# A nanobody against a Streptomyces primase/polymerase domain

A surface that mixes nonpolar side chains, exposed backbone and charge asks a binder to do different kinds of chemistry within a small space. Nonpolar groups need close packing, while any polar group stripped of water needs a new partner. The site considered here, a helix and neighbouring loops, belongs to a Streptomyces protein containing a DNA primase/polymerase bifunctional N-terminal domain. All structures and binding effects are computed, not measured.

Target sequence: MLPAAQLASRPLNVKVGADFDIVVLPEEQARKAVDALAHCRPHPIGAAMARRSEWVLFLPPGSGLGAQWPTPARHFDSGTLQVPPLLTVCEEPRWVRLGNTVHGGRAYTAPLVLHPLLPLLG

Starting nanobody: QVQLVESGGGLVQAGGSLRLSCAASGSTFSNYIMGWYRQAPGKQRDFLAVITTDGGTNYADSVKGRFTISRDNAKNTAYLQMNSLKVEDTAVYYCAADLDLYDGAPYWGQGTQVTVSS

Modelled complex:
């Protein structure tokens, strides 16, 4: 579970496609998506980590929608991802959004908002 | 737990119109993000339209100006008004819902067939 990995004392390898899917996209595009949705409550972009000038967005499992994801974004529903703890001495990977897991809000990114938005960020 | 039921599909001539409905179960419909996708045989699903909880809309370029998504929160229903239909609009049409209150997979209906004849 993603919140448990954030609270761990060391990096954990987690399985993609079990408790979450991911979308990987360039940092510039990810920041544009956050800004474009700044007016939405709660914010539709949830937990995200950054590495190598990309963001990894965490989405609910089954978020592929049966659809093609517009390049340069890529959706994954399988594989393994190393997730850092919140307090890490390394700058990469690092958390850039923690999601809202305390108040029952959206911890994961809403796929029905993200998928249609991506072609517009262009 | 949440069920989505599409209706309103059928056979229509090119240039005609159809209105699809997606009835959602549950008392919290106003918190759903609702969307419409379609799938032609042998293809992946194509995005058509989305409506947010506050009524914001977005459309695929291929249907912009011809299709209109709307919602009626009192009836727990989303709609897709489809005008100026073309043969290439022939597909199974699916509604989708994404719950804002809790993180979970999107819900999908079972689909409704739209066939546009020339």
């Amino acid at each position: 579970m993603l919140p448990a990995a954030q609270l761990a004392s060391r990096p954990l390898n987690v399985k993609v496609g079990a408790d979450f899917d991911i979308v990987v996209l360039p940092e510039e595009q990810a920041r544009k998506a956050v800004d474009a949705l700044a007016h939405c409550r709660p914010h539709p972009i949830g937990a995200a980590m950054a590495r190598r000038s990309e963001w990894v967005l965490f989405l609910p499992p089954g978020s592929g929608l049966g659809a093609q994801w517009p390049t340069p974004a890529r959706h994954f529903d399988s594989g393994t991802l190393q997730v850092p703890p919140l307090l890490t001495v390394c700058e990469e990977p690092r958390w850039v959004r923690l999601g809202n897991t305390v108040h029952g809000g959206r911890a994961y990114t809403a796929p029905l908002v993200l998928h249609p938005l991506l072609p517009l960020l262009g | 737990q949440v069920q989505l039921v599409e209706s309103g599909g059928g056979l229509v001539q090119a240039g005609g119109s159809l209105r699809l409905s997606c009835a959602a179960s549950g008392s919290t419909f106003s918190n759903y993000i609702m969307g419409w996708y379609r799938q032609a045989p042998g293809k992946q699903r194509d995005f058509l339209a989305v409506i947010t909880t506050d009524g914001g809309t977005n459309y695929a370029d291929s249907v912009k100006g011809r299709f209109t998504i709307s919602r009626d929160n009192a009836k727990n229903t989303a709609y897709l008004q489809m005008n100026s239909l073309k043969v290439e609009d022939t597909a199974v049409y699916y509604c989708a819902a994404d719950l804002d209150l809790y993180d979970g997979a999107p819900y999908w209906g079972q689909g409704t067939q739209v066939t546009v004849s020339s």

Numbering is sequential along each chain and follows no antibody scheme. At the outset, the nanobody's framework and its binding loops, CDR1 to CDR3, meet the target helix from Pro111 onward. CDR3 also reaches the target loop around Arg106, and the framework lies against target residues 65 to 68. Every mutation is in the nanobody, and each candidate is compared with its parent, the best design so far.

## Alanine in place of Asp100

Alanine at this CDR3 position is predicted to be helpful. Asp100 forms a salt bridge with target Arg106, whereas alanine only grazes Arg106 and Pro42. Nanobody Asp98 already pairs with that arginine, so a second carboxylate may not repay the cost of shedding its water. This candidate becomes the parent.

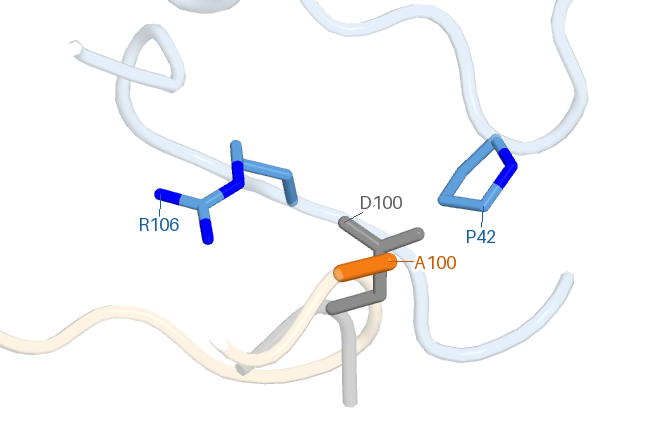
Alanine in place of Asp100 near target Pro42 and Arg106, with the old side chain gray, the new one orange and target residues blue. Only one of the repeated predictions is pictured each time, with dashes for its possible hydrogen bonds; the discussion ignores those that don't recur across predictions.

## Serine in place of Asn58, arginine in place of Asp103

With serine in CDR2 and arginine in CDR3, predicted binding is much weaker, and no reliable pose emerges. In the parent, Asn58 hydrogen-bonds to the backbone of target Pro116, and Asp103 to that of Ala107 and Tyr108. Arginine cannot accept hydrogen bonds as aspartate does and may repel target Arg106, but either mutation could be responsible.

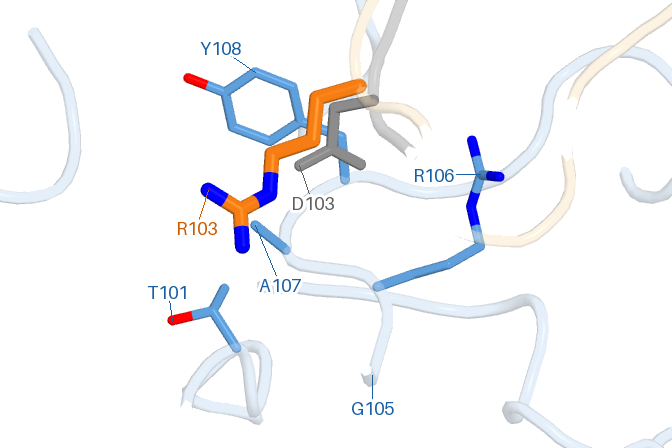
Arginine in place of Asp103, with target Arg106, Ala107 and Tyr108.

## Proline in place of Ala100

Proline here is predicted to be harmless. Where alanine makes only glancing contact, the proline backbone hydrogen-bonds to target Arg106, while nanobody Ile33 loses its packing against target Val113. The loop apparently tolerates a rigid residue without profiting, and alanine stays.

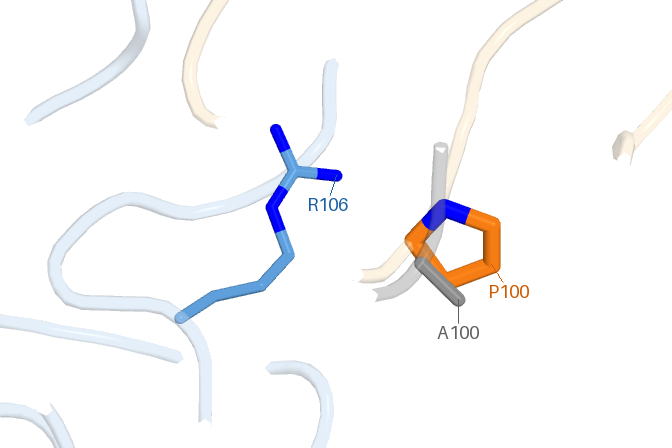
Proline in place of Ala100, beside target Arg106.

## Serine in place of Asp98, isoleucine in place of Leu101

Predicted affinity decreases sharply with these two CDR3 mutations, and the binding mode becomes uncertain. Asp98 pairs with target Arg106 and packs against Leu112, while Leu101 rests on target Pro42. Removing the charge is the more drastic chemical change, although this candidate cannot separate the two effects.

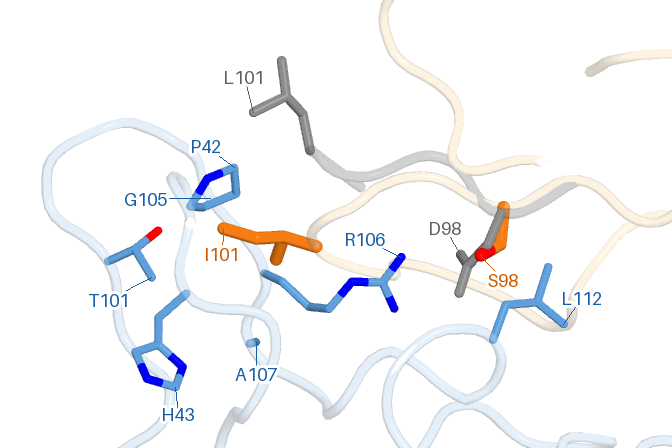
Serine in place of Asp98 and isoleucine in place of Leu101, overlaid on the parent's pose near target Pro42, Arg106 and Leu112.

## Isoleucine in place of Gly104

This CDR3 mutation is predicted to be very harmful. Like glycine, isoleucine scarcely reaches target Pro60, but contacts shift elsewhere. Nanobody Asp98 gains contacts along target Ala110 to Leu112 and loses its salt bridge. Nanobody Asp103 loses its hydrogen bond to target Ala107, and Val50 leaves target Pro116. Glycine may permit a loop shape that a branched residue disturbs.

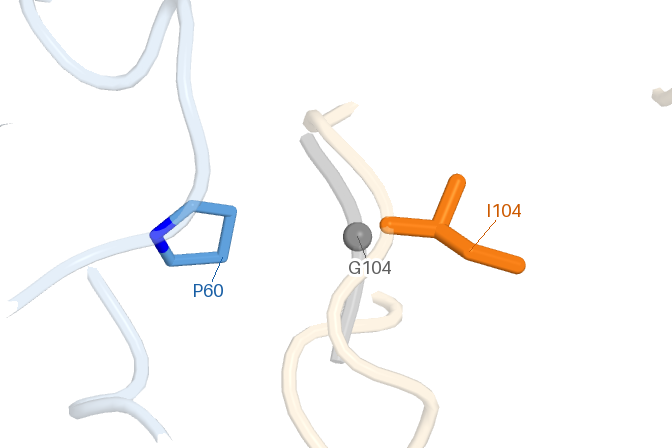
Isoleucine in place of Gly104, near target Pro60.

## Tryptophan in place of Asp98, leucine in place of Ala105

Enlarging both CDR3 residues makes predicted binding far weaker and leaves no trustworthy pose. Ala105 only skims target Pro60 to Gly62, so it has little contact to lose. Tryptophan cannot reproduce the salt bridge from Asp98 to target Arg106, a plausible cause, though the mutations are tested together.

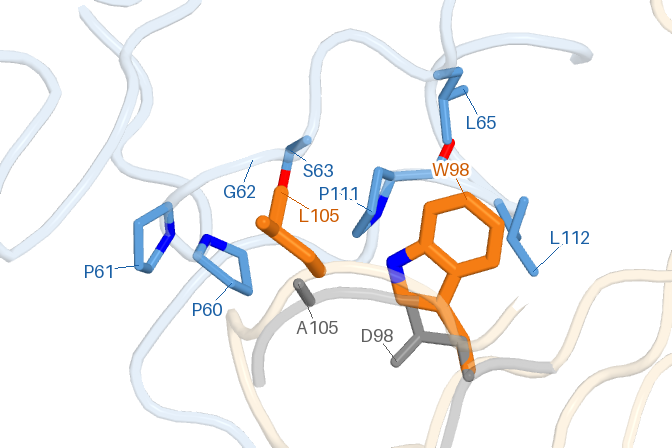
Tryptophan in place of Asp98 and leucine in place of Ala105, overlaid on the parent's pose near target Pro60 to Ser63, Pro111 and Leu112.

## Leucine in place of Gly104

Predicted affinity decreases with leucine, though less than with isoleucine. The side chain again hardly touches target Pro60, and the same links to target Arg106, Ala107 and Pro116 disappear despite new packing elsewhere. The repeated pattern suggests that bulk here displaces the residues that do the binding.

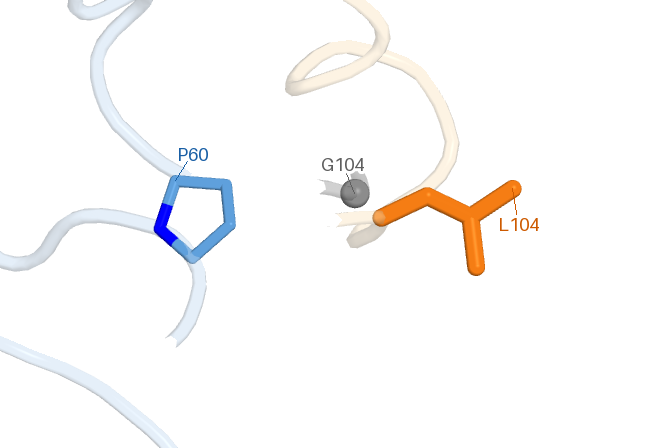
Leucine in place of Gly104, near target Pro60.

## Isoleucine in place of Val50, leucine in place of Asp98

This pair is predicted to be severely harmful, with no dependable pose. Val50 in CDR2 packs on target Pro116, and isoleucine adds just one carbon. Leucine resembles aspartate in shape but offers target Arg106 no charge, making it the likelier, though unproven, cause.

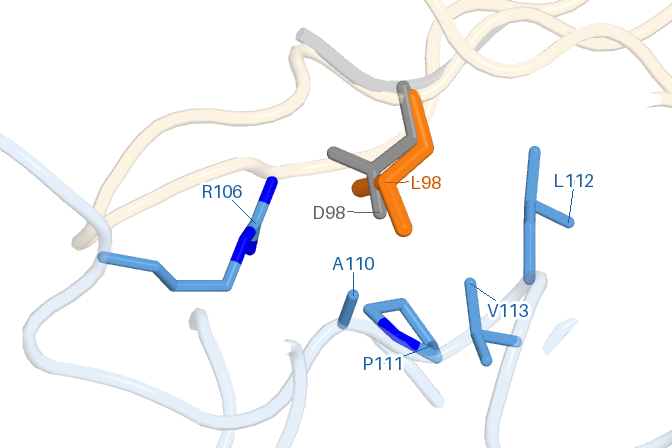
Leucine in place of Asp98, overlaid on the parent's pose near target Arg106 and Ala110 to Val113.

## Methionine in place of Leu101

Methionine leaves predicted affinity essentially unchanged. It packs against target Pro42 as leucine does, so this CDR3 contact seems not to require a branched shape. The parent is retained.

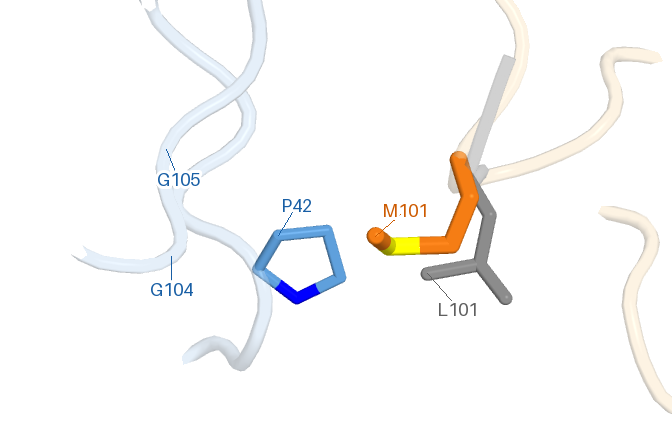
Methionine in place of Leu101, with target Pro42, Gly104 and Gly105.

## Valine in place of Ala105

Predicted binding is weaker with valine. It turns alanine's faint contact with target Pro60 to Gly62 into packing on Pro61, but neighbouring nanobody Pro106 loses touch with target Leu112. Branching next to the backbone may strain CDR3, although the contacts alone do not settle the cause.

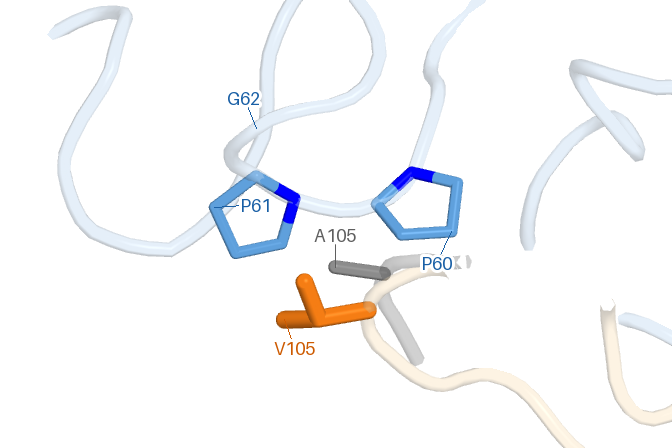
Valine in place of Ala105, facing target Pro60, Pro61 and Gly62.

## Threonine in place of Asp98

Threonine alone causes a large decrease in predicted affinity, and the complex has no credible pose. Its hydroxyl can form hydrogen bonds but cannot replace a charge pair with target Arg106. This isolates position 98 as sensitive and suggests a common cause for the earlier losses involving it.

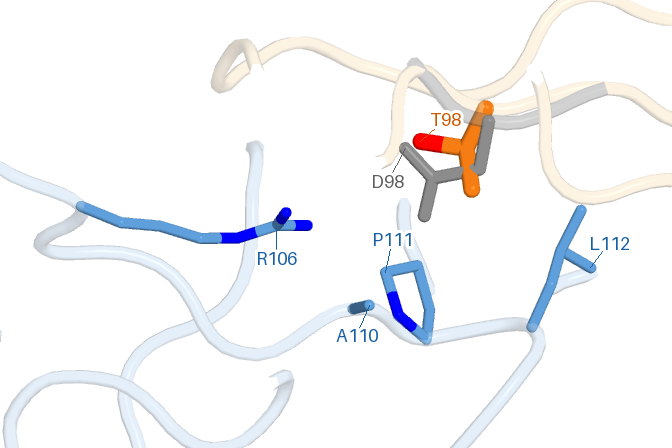
Threonine in place of Asp98, with target Arg106, Ala110, Pro111 and Leu112.

## Proline in place of Asp54, threonine in place of Ala97

Together these mutations are predicted to be harmless, and neither is kept. Position 54 in CDR2 gives up a marginal contact with target His39, while position 97 in CDR3 still just brushes Leu112. The Asp98 salt bridge disappears, but nanobody Tyr32 gains packing on target Pro42 and Pro44 and a hydrogen bond to the Pro42 backbone, which may compensate.

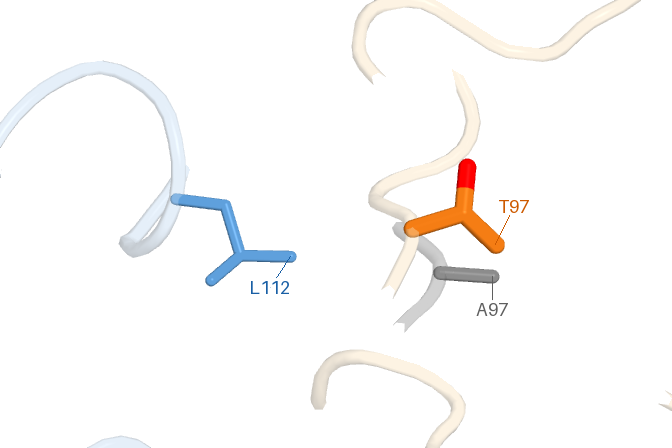
Threonine in place of Ala97, near target Leu112.

## Glutamate in place of Leu101

Predicted binding is about as strong with glutamate as with leucine. The new side chain still packs on target Pro42, presumably through its methylene groups. Tolerance of both methionine and a charge suggests a partly exposed position, and leucine remains.

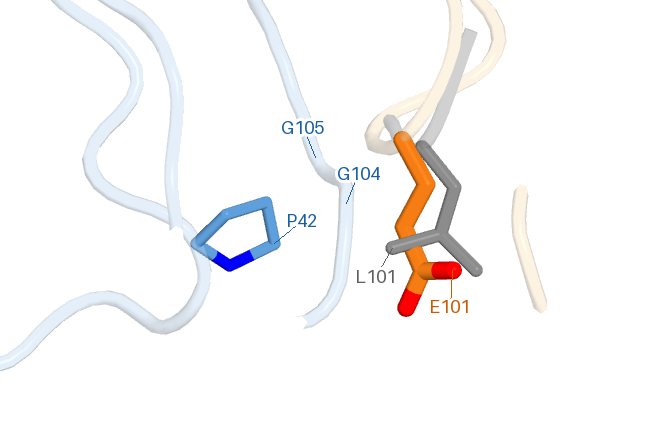
Glutamate in place of Leu101, with target Pro42, Gly104 and Gly105.

## Asparagine in place of Leu99

Predicted affinity increases with asparagine at this CDR3 position. Both residues hydrogen-bond to target Arg106 through their backbone, so the visible gains lie elsewhere. Nanobody Asp98 adds packing on target Pro111 and a hydrogen bond to the Leu112 backbone, and nanobody Tyr102 meets target Gly104. Asparagine may let the loop settle more closely, and this candidate becomes the parent.

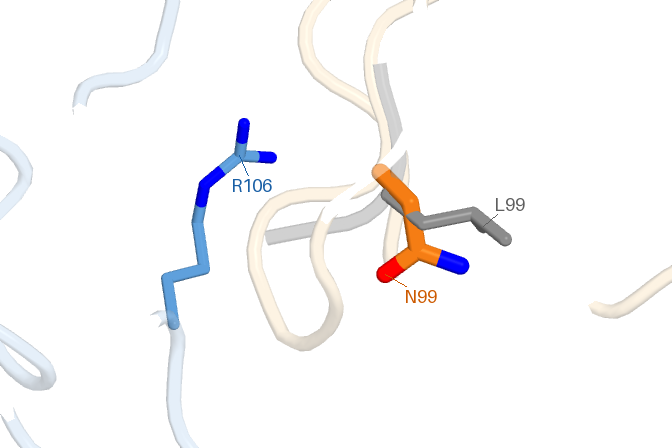
Asparagine in place of Leu99, beside target Arg106.

## Isoleucine in place of Asn58, glutamate in place of Asp98

Predicted binding is stronger with this pair. Asn58, by now only loosely touching target Pro116, Leu117 and Leu120, gives way to an isoleucine that packs on this nonpolar patch. Glutamate preserves aspartate's contacts, including the Arg106 salt bridge, and adds packing on target Ala110. Either or both may supply the gain, and both pass into the new parent.

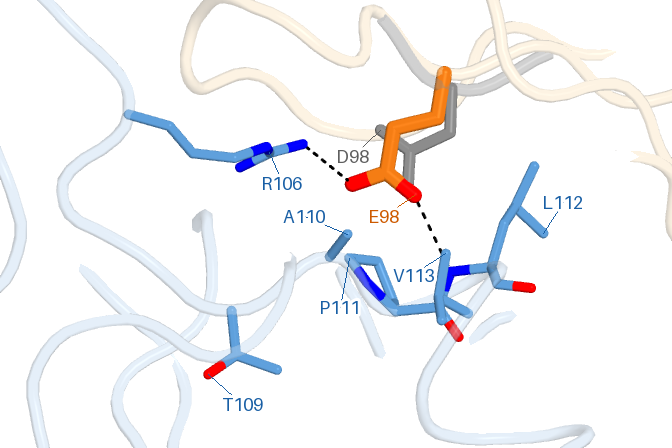
Glutamate in place of Asp98, with target Arg106 and Thr109 to Val113.

## Methionine in place of Val50, tryptophan in place of Glu98

These larger side chains are predicted to be very harmful. Methionine adds target Val113 to valine's contact with Pro116. Tryptophan packs on target Arg106 and Ala110 to Leu112, but forfeits the salt bridge and the hydrogen bond to the Leu112 backbone. Packing seems a poor substitute for those polar bonds, although methionine may share the blame.

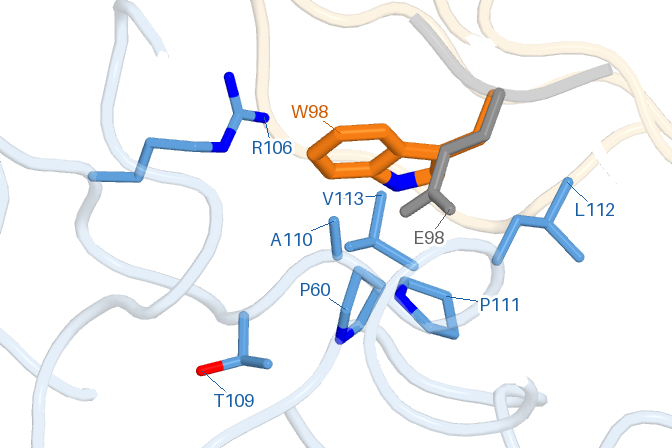
Tryptophan in place of Glu98, with target Pro60, Arg106 and Thr109 to Val113.

## Leucine in place of Ala105

On its own, leucine is predicted to be harmless, and it is not adopted. It packs along target Pro60 to Ser63, far more contact than alanine makes, but nanobody Leu101 loses a backbone bond to target Arg106 and Pro106 leaves target Leu112. Gains and losses may cancel. Valine fared worse, perhaps because it branches closer to the backbone, though its parent was also different.

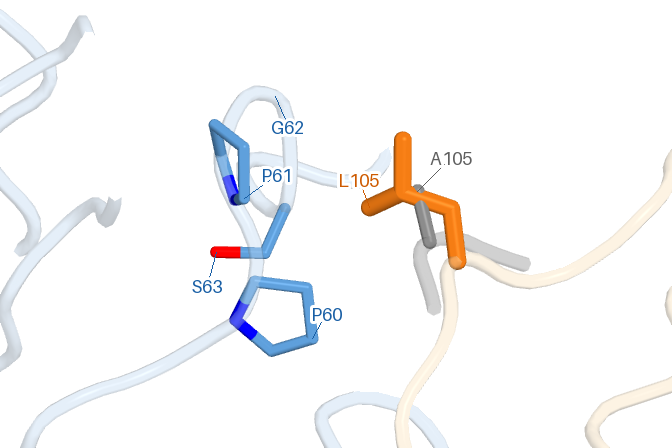
Leucine in place of Ala105, along target Pro60 to Ser63.

## Isoleucine in place of Ala97, arginine in place of Tyr102

Predicted affinity holds steady with these CDR3 mutations, so the parent stands. Isoleucine, like alanine, hardly meets target Leu112. Tyr102 lightly touches target Gly104 and Arg106, whereas the new arginine bonds to Arg106 through its backbone as Leu101 loses its own such bond. The result looks like an even exchange.

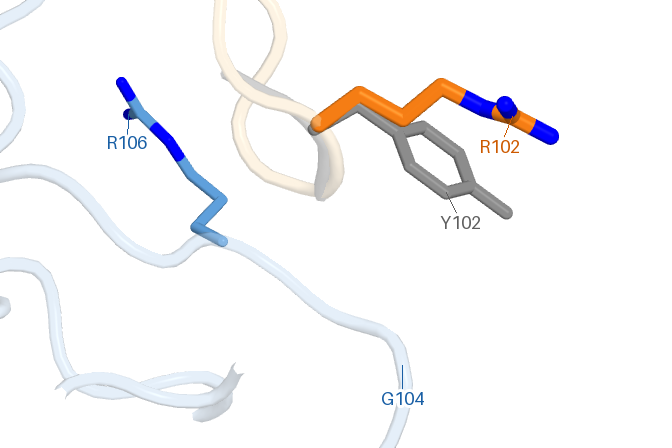
Arginine in place of Tyr102, near target Gly104 and Arg106.

## Valine in place of Pro106

Valine at this CDR3 position is predicted to be harmless. Proline packs on target Pro111 and Leu112, and valine keeps Leu112 while trading Pro111 for Leu65. A compact nonpolar side chain appears sufficient, and proline stays.

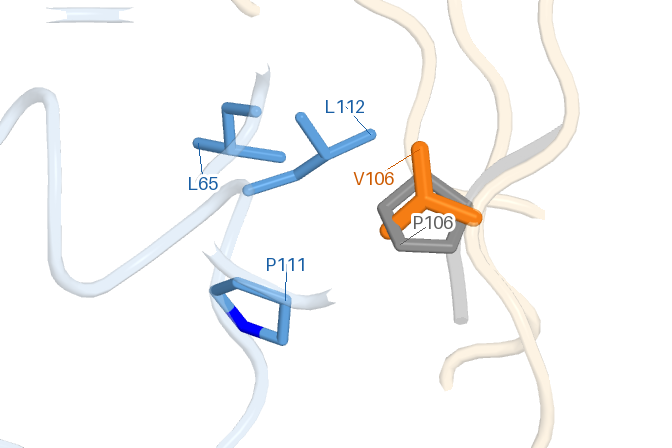
Valine in place of Pro106, with target Leu65, Pro111 and Leu112.

## What this target asks of a binder

The best design carries isoleucine in place of Asn58, glutamate in place of Asp98, asparagine in place of Leu99 and alanine in place of Asp100. Its predicted binding is much stronger than that of the starting nanobody, and its interface is modelled with confidence.

Final nanobody: QVQLVESGGGLVQAGGSLRLSCAASGSTFSNYIMGWYRQAPGKQRDFLAVITTDGGTIYADSVKGRFTISRDNAKNTAYLQMNSLKVEDTAVYYCAAENALYDGAPYWGQGTQVTVSS

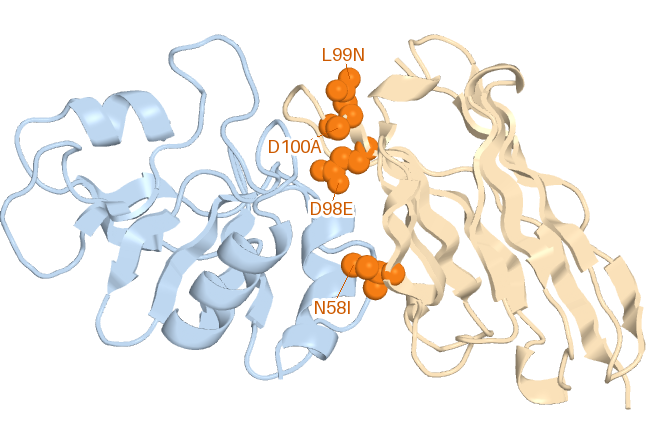
The final complex, with the target pale blue, the nanobody pale orange and the mutated side chains as orange spheres.

The predictions favor a carboxylate at nanobody position 98, facing target Arg106 and the Leu112 backbone. Nearby, they prefer asparagine to leucine at 99 and alanine or proline to a second acid at 100. Nanobody Asp103, never mutated alone, bonds to the backbone of target Ala107 and Tyr108.

The target helix is met mainly by nonpolar side chains: Ile33 on Val113, Phe47 and Val50 on Pro116, Ile58 on Pro116, Leu117 and Leu120, and Ala96 and Pro106 on Leu112. In the framework, Tyr37 hydrogen-bonds to target His115, while Gln44, Arg45 and Trp108 hold target Leu65 to Gln68, though none of these is tested by mutation.

Nanobody positions 97, 101 and 102 appear tolerant. The predictions argue against an uncharged residue at 98, bulky replacements for Gly104 and valine at 105. Overall, they favor added packing only where it leaves the polar contacts of CDR3 intact.